Editing a nanobody against a Streptomyces lectin domain

A loop tryptophan, with tyrosines and a leucine nearby, marked the binding site on the target, a ricin B lectin domain-containing protein from Streptomyces. Every structure and binding effect here was computed, not measured.

Target sequence: MLAAVTVPPASAATPPPTAGKYTVRVAHSGKCLGPRDDSTAEGVVIVQQPCDGRPSQKVTLITARGDIPANSFFFRTSTGLCWNVKDNIHHVGVPIIQWPCSRAMNEVFTAYGDHHPWDGYILRTHTTRPKYWNCLHIRDASTADDATLIQHPCNLHGDGILNDTFHLTPA

Starting nanobody: QVQLVESGGGLVRTGGSLRLSCAASGSNVFILETKWYRQAPGLQREWIATIKQDGSTKYASSVEGRFTGSRENEETVYLYLNNLEPEDTAVYYCEVSLLGRRRSYWGQGTQVTVSS

Backbone model:
């Protein structure tokens, strides 16, 4: 009998995230993101797994600067790699991998959620084809371990599934 | 403090053209979907166009072939009104859905008047 007593204020705006170290948890499954099998290898996909505090489930958000929206970041892994939209491909379903940090646009993710998701953020990807917009999703809204983090068209109004909604918890 | 502004209305002769603009401003705004409506005096508000995030469009039969919606960028959408007729005289409104926001937003409208 505990969780029902600590409801956050409904009207408080969620501030943009700041640079710093975080655990990234996806709302629909409650699971944490990290490289498959805790691998340190380049090119390994980012997946969801039970949250257990391990270093591979922590990322450092580094402010990205330039001709880009406010609240844009590189997501640096615990081993010094960066989250990266594989091969800078615009397509639906392209996985997010860990890759040597290049500061290219396919390593930039922009956070949105300053109005409604008092419990999370939408994370927009960037590729070389900016006319259509993608956001981070867990593939197929799967709740299984090892379900892959991908890019997928950003959701209209939130569909209640929340496989595109992420909590950034200071670590 | 999201602000949504329609503009581009005015007086035009039959057969003329106008470009309406729907622009969102504020911290971290990103239009995902825009719907256009119009309301002629004494009538109910009528849906006329939808511009989806993937660039696809739908139109009411009353305007299909004459009106074209397009997205300019993350914050601005246009509606091109061609071959205007007096029956197109109305206040035009846009309704937008923004990324990371659960409600939609409306502007105050822009008047289009088509004379013979």
């Amino acid at each position: 009998m505990l969780a029902a007593v600590t409801v956050p204020p409904a009207s408080a705006a969620t501030p943009p995230p700041t640079a710093g170290k975080y655990t990234v948890r996806v709302a629909h499954s409650g699971k944490c993101l990290g490289p498959r099998d805790d691998s340190t290898a380049e090119g390994v996909v980012i997946v969801q797994q039970p949250c257990d505090g391990r270093p591979s489930q922590k990322v450092t958000l580094i402010t990205a600067r330039g001709d880009i929206p406010a609240n844009s970041f590189f997501f640096r892994t615990s081993t010094g790699l960066c989250w990266n939209v594989k091969d800078n491909i615009h397509h639906v379903g392209v996985p997010i991998i860990q890759w040597p940090c290049s500061r290219a646009m396919n390593e930039v993710f922009t956070a949105y959620g300053d109005h409604h998701p008092w419990d999370g953020y939408i994370l927009r990807t960037h590729t070389t084809r900016p006319k259509y917009w993608n956001c981070l999703h867990i593939r197929d809204a799967s709740t299984a371990d090892d379900a892959t983090l991908i890019q997928h068209p950003c959701n209209l109004h939130g569909d209640g599934i929340l496989n595109d909604t992420f909590h950034l918890t200071p670590a | 403090q999201v602000q949504l502004v329609e503009s581009g209305g005015g007086l035009v002769r039959t057969g003329g053209s106008l470009r309406l603009s729907c622009a969102a401003s504020g911290s971290n705004v990103f239009i995902l979907e825009t719907k256009w409506y119009r309301q002629a005096p004494g009538l109910q508000r009528e849906w006329i166009a939808t511009i989806k995030q993937d660039g696809s469009t739908k139109y009411a039969s009353s305007v299909e072939g004459r009106f074209t919606g397009s997205r300019e960028n993350e914050e601005t959408v246009y509606l091109y009104l061609n071959n205007l007729e007096p029956e197109d005289t109305a206040v035009y409104y846009c309704e937008v859905s923004l990324l990371g926001r659960r409600r939609s937003y409306w502007g105050q409208g822009t008047q289009v008047t088509v004379s013979s």

Numbering ran sequentially along each chain, not by an antibody scheme. Initially, binder F30 and R71 lay against target W133, and binder E74 formed a salt bridge with target R124. Each variant edited the best binder so far, the incumbent.

1. L32W+R102F changed a CDR1 leucine resting on target L156 and a CDR3 arginine that grazed target H157. Carrying both, the nanobody was predicted to bind more weakly than the incumbent, which stayed. No reliable pose emerged, so contacts could not explain the loss.

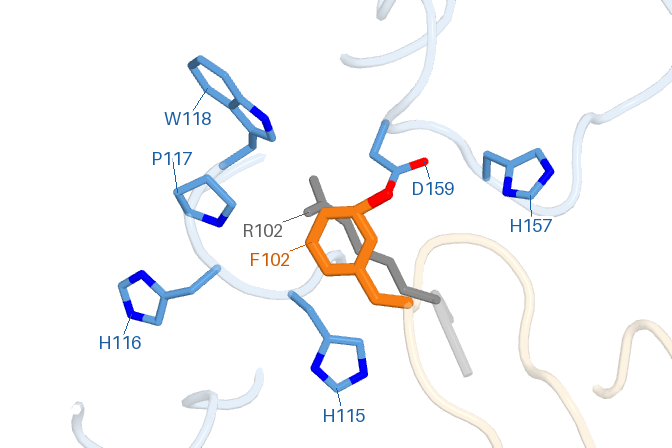
R102F near target H115, H116 and H157, with the old side chain gray, the new one orange and target residues blue. Here and below, any dashes link polar atoms that lie close in one sampled model; a bond that most other predictions lack is treated as absent in the text.

2. F30W+D54E enlarged the CDR1 ring lying against target Y112, R124 and W133, and lengthened a CDR2 aspartate that brushed target Y132. For predicted binding, the pair was harmful and was dropped. The binder could not be placed with confidence. Tryptophan may have crowded the space that phenylalanine filled, though neither edit was tested alone.

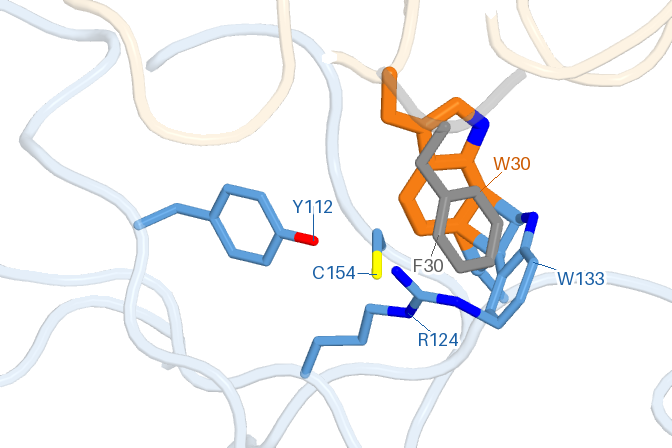
F30W with target Y112, R124, W133 and C154.

3. D54I replaced that same aspartate at the edge of target Y132. With it introduced, predicted affinity rose, making this the incumbent. I54 lay against target Y132 and P153, binder L32 reached target C154 and N155, and binder Q53 hydrogen-bonded to the target W133 backbone. A nonpolar side chain probably suited the tyrosine and proline rings better than a carboxylate, which is costly to strip of water.

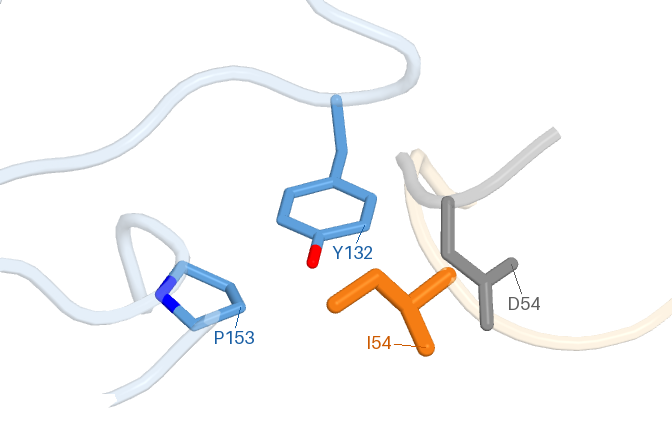
D54I with target Y132 and P153.

4. I54P+R101Y changed the isoleucine on target Y132 and P153 and a CDR3 arginine salt-bridged to target D114. Put simply, the modelled binder stuck more tightly, and both edits were kept. In a shifted pose, P54 nestled against target P130, K131, Y132 and W133, while Y101 met target H115 and hydrogen-bonded to it. Proline may have stiffened CDR2 in a shape matching the target loop, but the credit could not be divided.

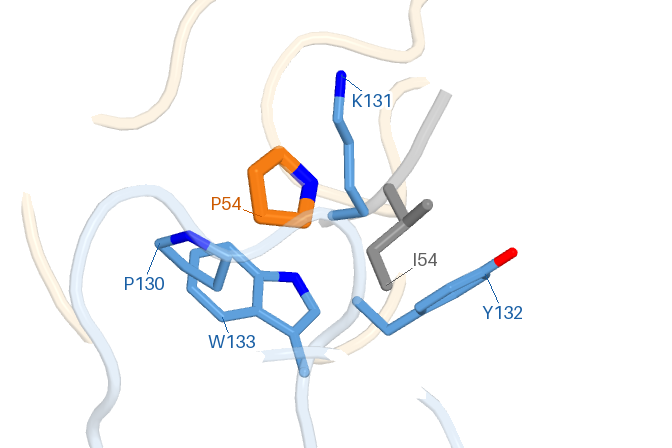
I54P with target P130 to W133, the old binder laid onto the new pose.

5. N28M+Q53H+L99I altered all three CDRs. N28 had hydrogen-bonded to target N71, Q53 had touched target Y132, and L99 had sat among target Y112, I122, C135 and C154. Carrying these edits, the binder was expected to be far weaker than the incumbent, which stood. Without a dependable pose, the cause remained unclear.

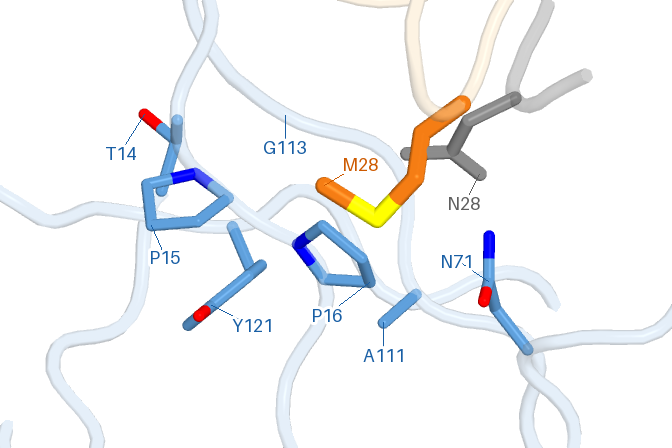
N28M with target P16, N71 and A111.

6. S97Y+L99I changed two CDR3 residues, the serine against target L156 and the leucine among target Y112, I122, C135 and C154. For computed binding, the pair was beneficial and was carried forward. The pose shifted: Y97 covered target L156 and H157, I99 traded target C154 for R124, and binder R102 gained contact with target H157. The larger ring plausibly buried more surface, although the branched isoleucine may also have contributed.

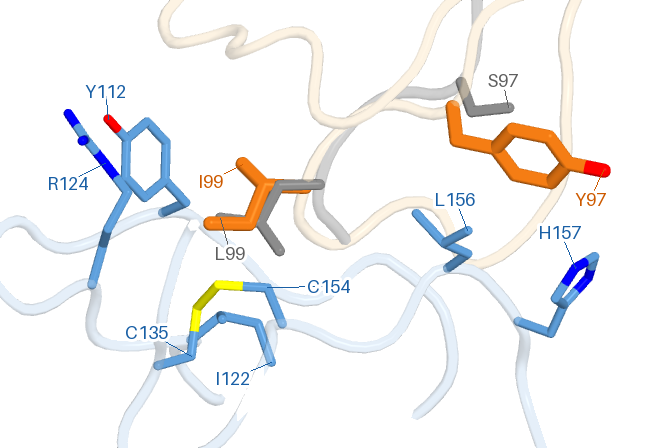
L99I and S97Y with target Y112, I122, R124, L156 and H157.

7. L32Y+P54W+R102K changed the leucine on target W133, C154 and L156, the proline on target P130 to W133, and an arginine that by now formed salt bridges with target D114 and D164 and hydrogen bonds with target H116, G158 and T165. With these introduced, predicted affinity fell sharply, and the incumbent remained. No convincing pose was found. Bulkier rings may have clashed, and lysine offers fewer hydrogen-bonding directions than arginine.

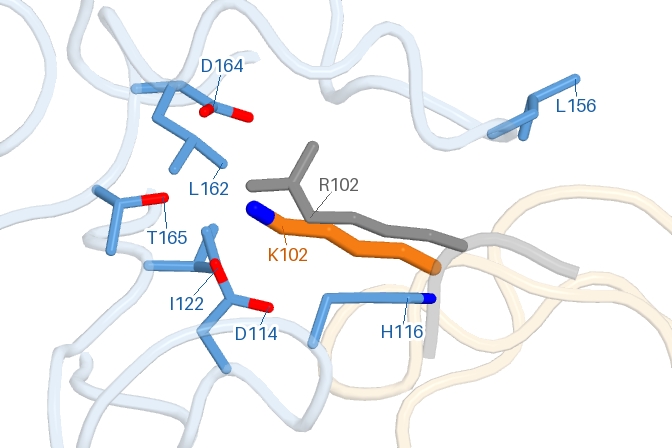
R102K with target D114, H116, D164 and T165, the variant laid onto the earlier design's pose.

8. N28M+K52S+Q53H replaced an asparagine touching target N71, A111 and Y112, a CDR2 lysine without a lasting contact, and a glutamine on target W133. In short, the binder was predicted to stick more tightly, and it became the incumbent. M28 lay against target P16, N71 and Y112, S52 bonded through its backbone to target W133, and H53 met target Y132 and bonded to the W133 backbone. Methionine plausibly suited the nonpolar rings. All the edits of variant 5 were now present, suggesting that their effect depended on binder S52, Y97 or both.

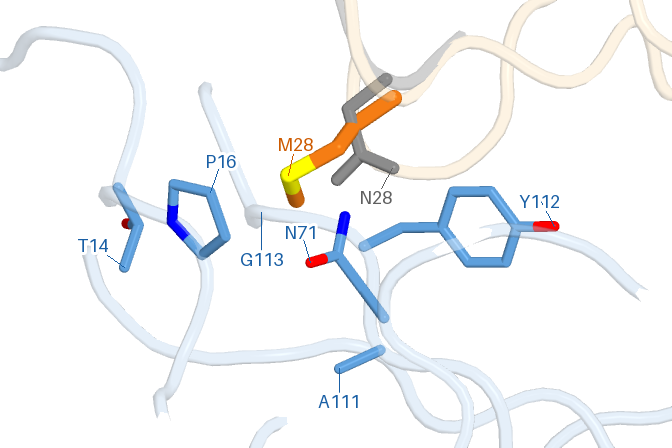
N28M with target P16, N71, A111 and Y112.

9. M28Y+S52G+P54N changed the methionine on target P16, N71 and Y112, the serine bonded to target W133, and the proline on target P130 to W133. Carrying them, the binder was predicted to be much weaker and was set aside. Y28 lost target Y112, G52 made no stable contact, and N54 only skimmed target K131 and Y132. Binder H53 also lost its hold on that loop. Adding glycine while removing proline may have loosened CDR2.

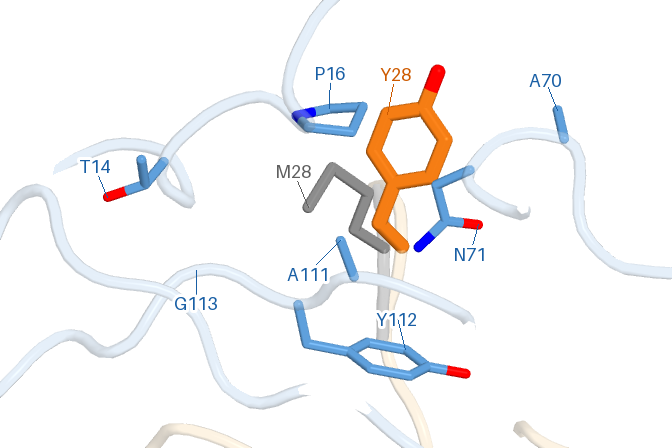
M28Y with target P16, N71 and Y112.

10. F30Y+Y101F+R102Y altered the ring on target Y112, R124 and W133, the tyrosine bonded to target H115, and the arginine bridging target D114 and D164. For modelled binding, the combination was very harmful and was discarded. In a different pose, Y30 touched target W133 and L156, F101 scarcely reached target D114, and Y102 lay by target A13, T14, P16, G113 and D114. Losing the salt bridges and the H115 bond probably removed anchors for the earlier orientation.

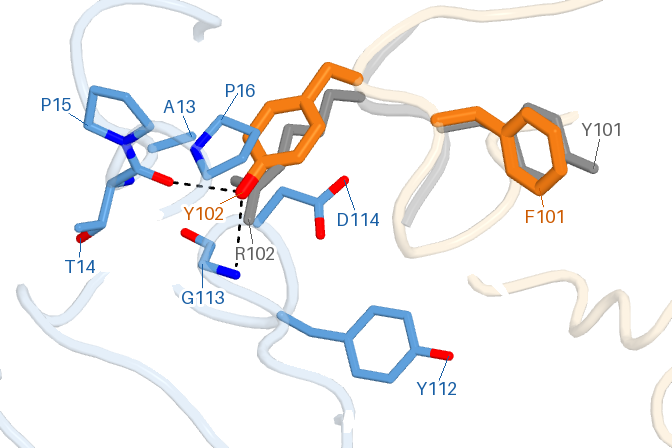
R102Y and Y101F with target T14, P16, G113 and D114, the old binder laid onto the new pose.

11. E33L+I99V+R102K changed a CDR1 glutamate on target L156, the isoleucine among target Y112, I122, R124 and C135, and the arginine between target D114 and D164. With these introduced, computed affinity dropped steeply, leaving the incumbent in place. The pose was uncertain. Valine may have underfilled its pocket, or lysine may have kept the charge without the hydrogen-bond network.

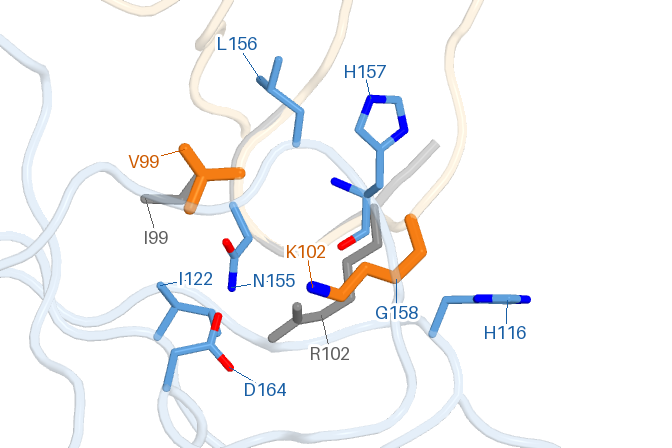
R102K and I99V with target H116, I122 and D164, the variant laid onto the earlier design's pose.

12. L32T+R103K replaced the leucine on target W133, C154 and L156 and a CDR3 arginine that just reached target L156. Simply put, the modelled binder stuck far less tightly, and neither edit was kept. T32 retained only target L156, K103 had no persistent partner, and binder I99 and R102 each lost contacts. The smaller, polar threonine was the likelier cause, since it left nonpolar surface uncovered, but it was not isolated.

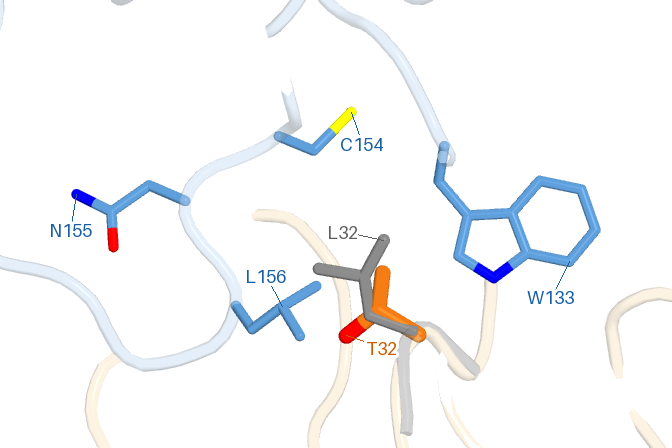
L32T with target W133, C154, N155 and L156.

13. E33L alone replaced the glutamate against target L156. Carrying it, the nanobody was predicted to bind about as well as the incumbent, which was retained. L33 touched the same target leucine and nothing new, suggesting that charge mattered little here. This also pointed to the other two edits as the trouble in variant 11.

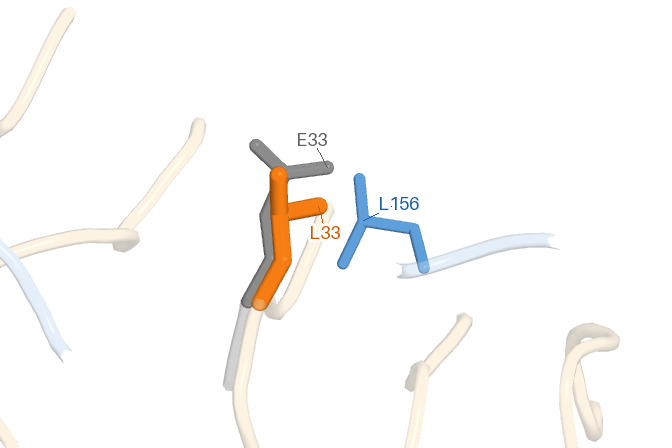
E33L with target L156.

14. I99M changed the isoleucine among target Y112, I122, R124 and C135. For predicted binding, the edit was harmful, so isoleucine stayed. M99 exchanged target R124 for C154, and binder R102 lost target H157. The flexible methionine perhaps braced CDR3 less well than the compact, branched isoleucine.

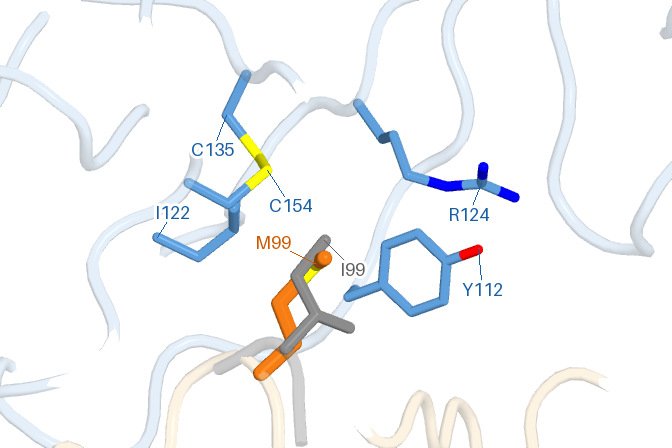
I99M with target Y112, I122, R124, C135 and C154.

15. P54F+Y101S replaced the proline on target P130 to W133 and the tyrosine on target H115. With both introduced, expected affinity fell a long way, and the incumbent held. F54 touched only target Y132, S101 left H115 and merely brushed target L156 to G158, and binder S52 and H53 lost their bonds to target W133. Nonpolar bulk apparently could not replace proline's shape, and serine was probably too short to do tyrosine's job.

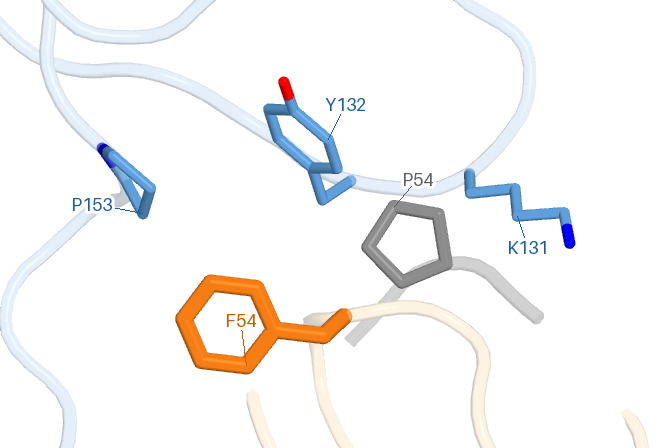
P54F with target K131, Y132 and P153, the old binder laid onto the new pose.

16. Y97F removed the hydroxyl from the ring on target L156 and H157. Put simply, the binder was predicted to stick much as before, and tyrosine was retained. F97 kept both contacts, suggesting that the ring mattered more than its hydroxyl.

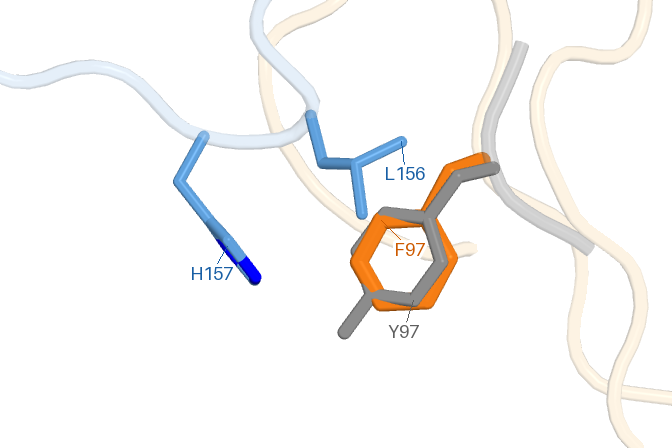
Y97F with target L156 and H157.

The best design was variant 8, predicted to bind far better than the start and modelled with a confident interface. It carried N28M+K52S+Q53H+D54P+S97Y+L99I+R101Y.

Final nanobody: QVQLVESGGGLVRTGGSLRLSCAASGSMVFILETKWYRQAPGLQREWIATISHPGSTKYASSVEGRFTGSRENEETVYLYLNNLEPEDTAVYYCEVYLIGYRRSYWGQGTQVTVSS

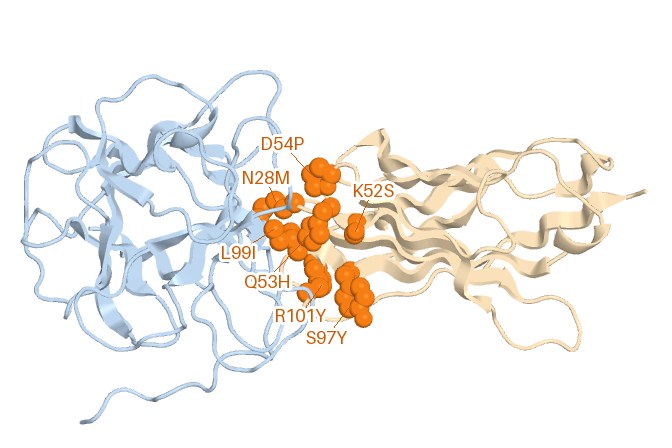
The whole final complex, with the target pale blue, the binder pale orange and side chains that differ from the start as orange spheres.

Against this target, the predictions favored closely fitted nonpolar side chains backed by polar anchors. Around target W133, they favored binder F30 and L32, with P54 against the loop and S52 and H53 supplying hydrogen bonds. Elsewhere they favored M28 beside target P16 and Y112, a branched I99 against target Y112 and I122, and an aromatic ring at binder position 97 over target L156 and H157. The polar anchors were binder Y101 at target H115, binder R102 between target D114 and D164, and the unedited framework E74 at target R124. Binder position 33 accepted either glutamate or leucine.

The predictions disfavored methionine at binder position 99. Less certainly, because those edits came in groups, they also disfavored enlarging F30, putting a ring or a small polar residue in place of L32, and replacing P54, Y101 or R102, even when lysine preserved the arginine's charge.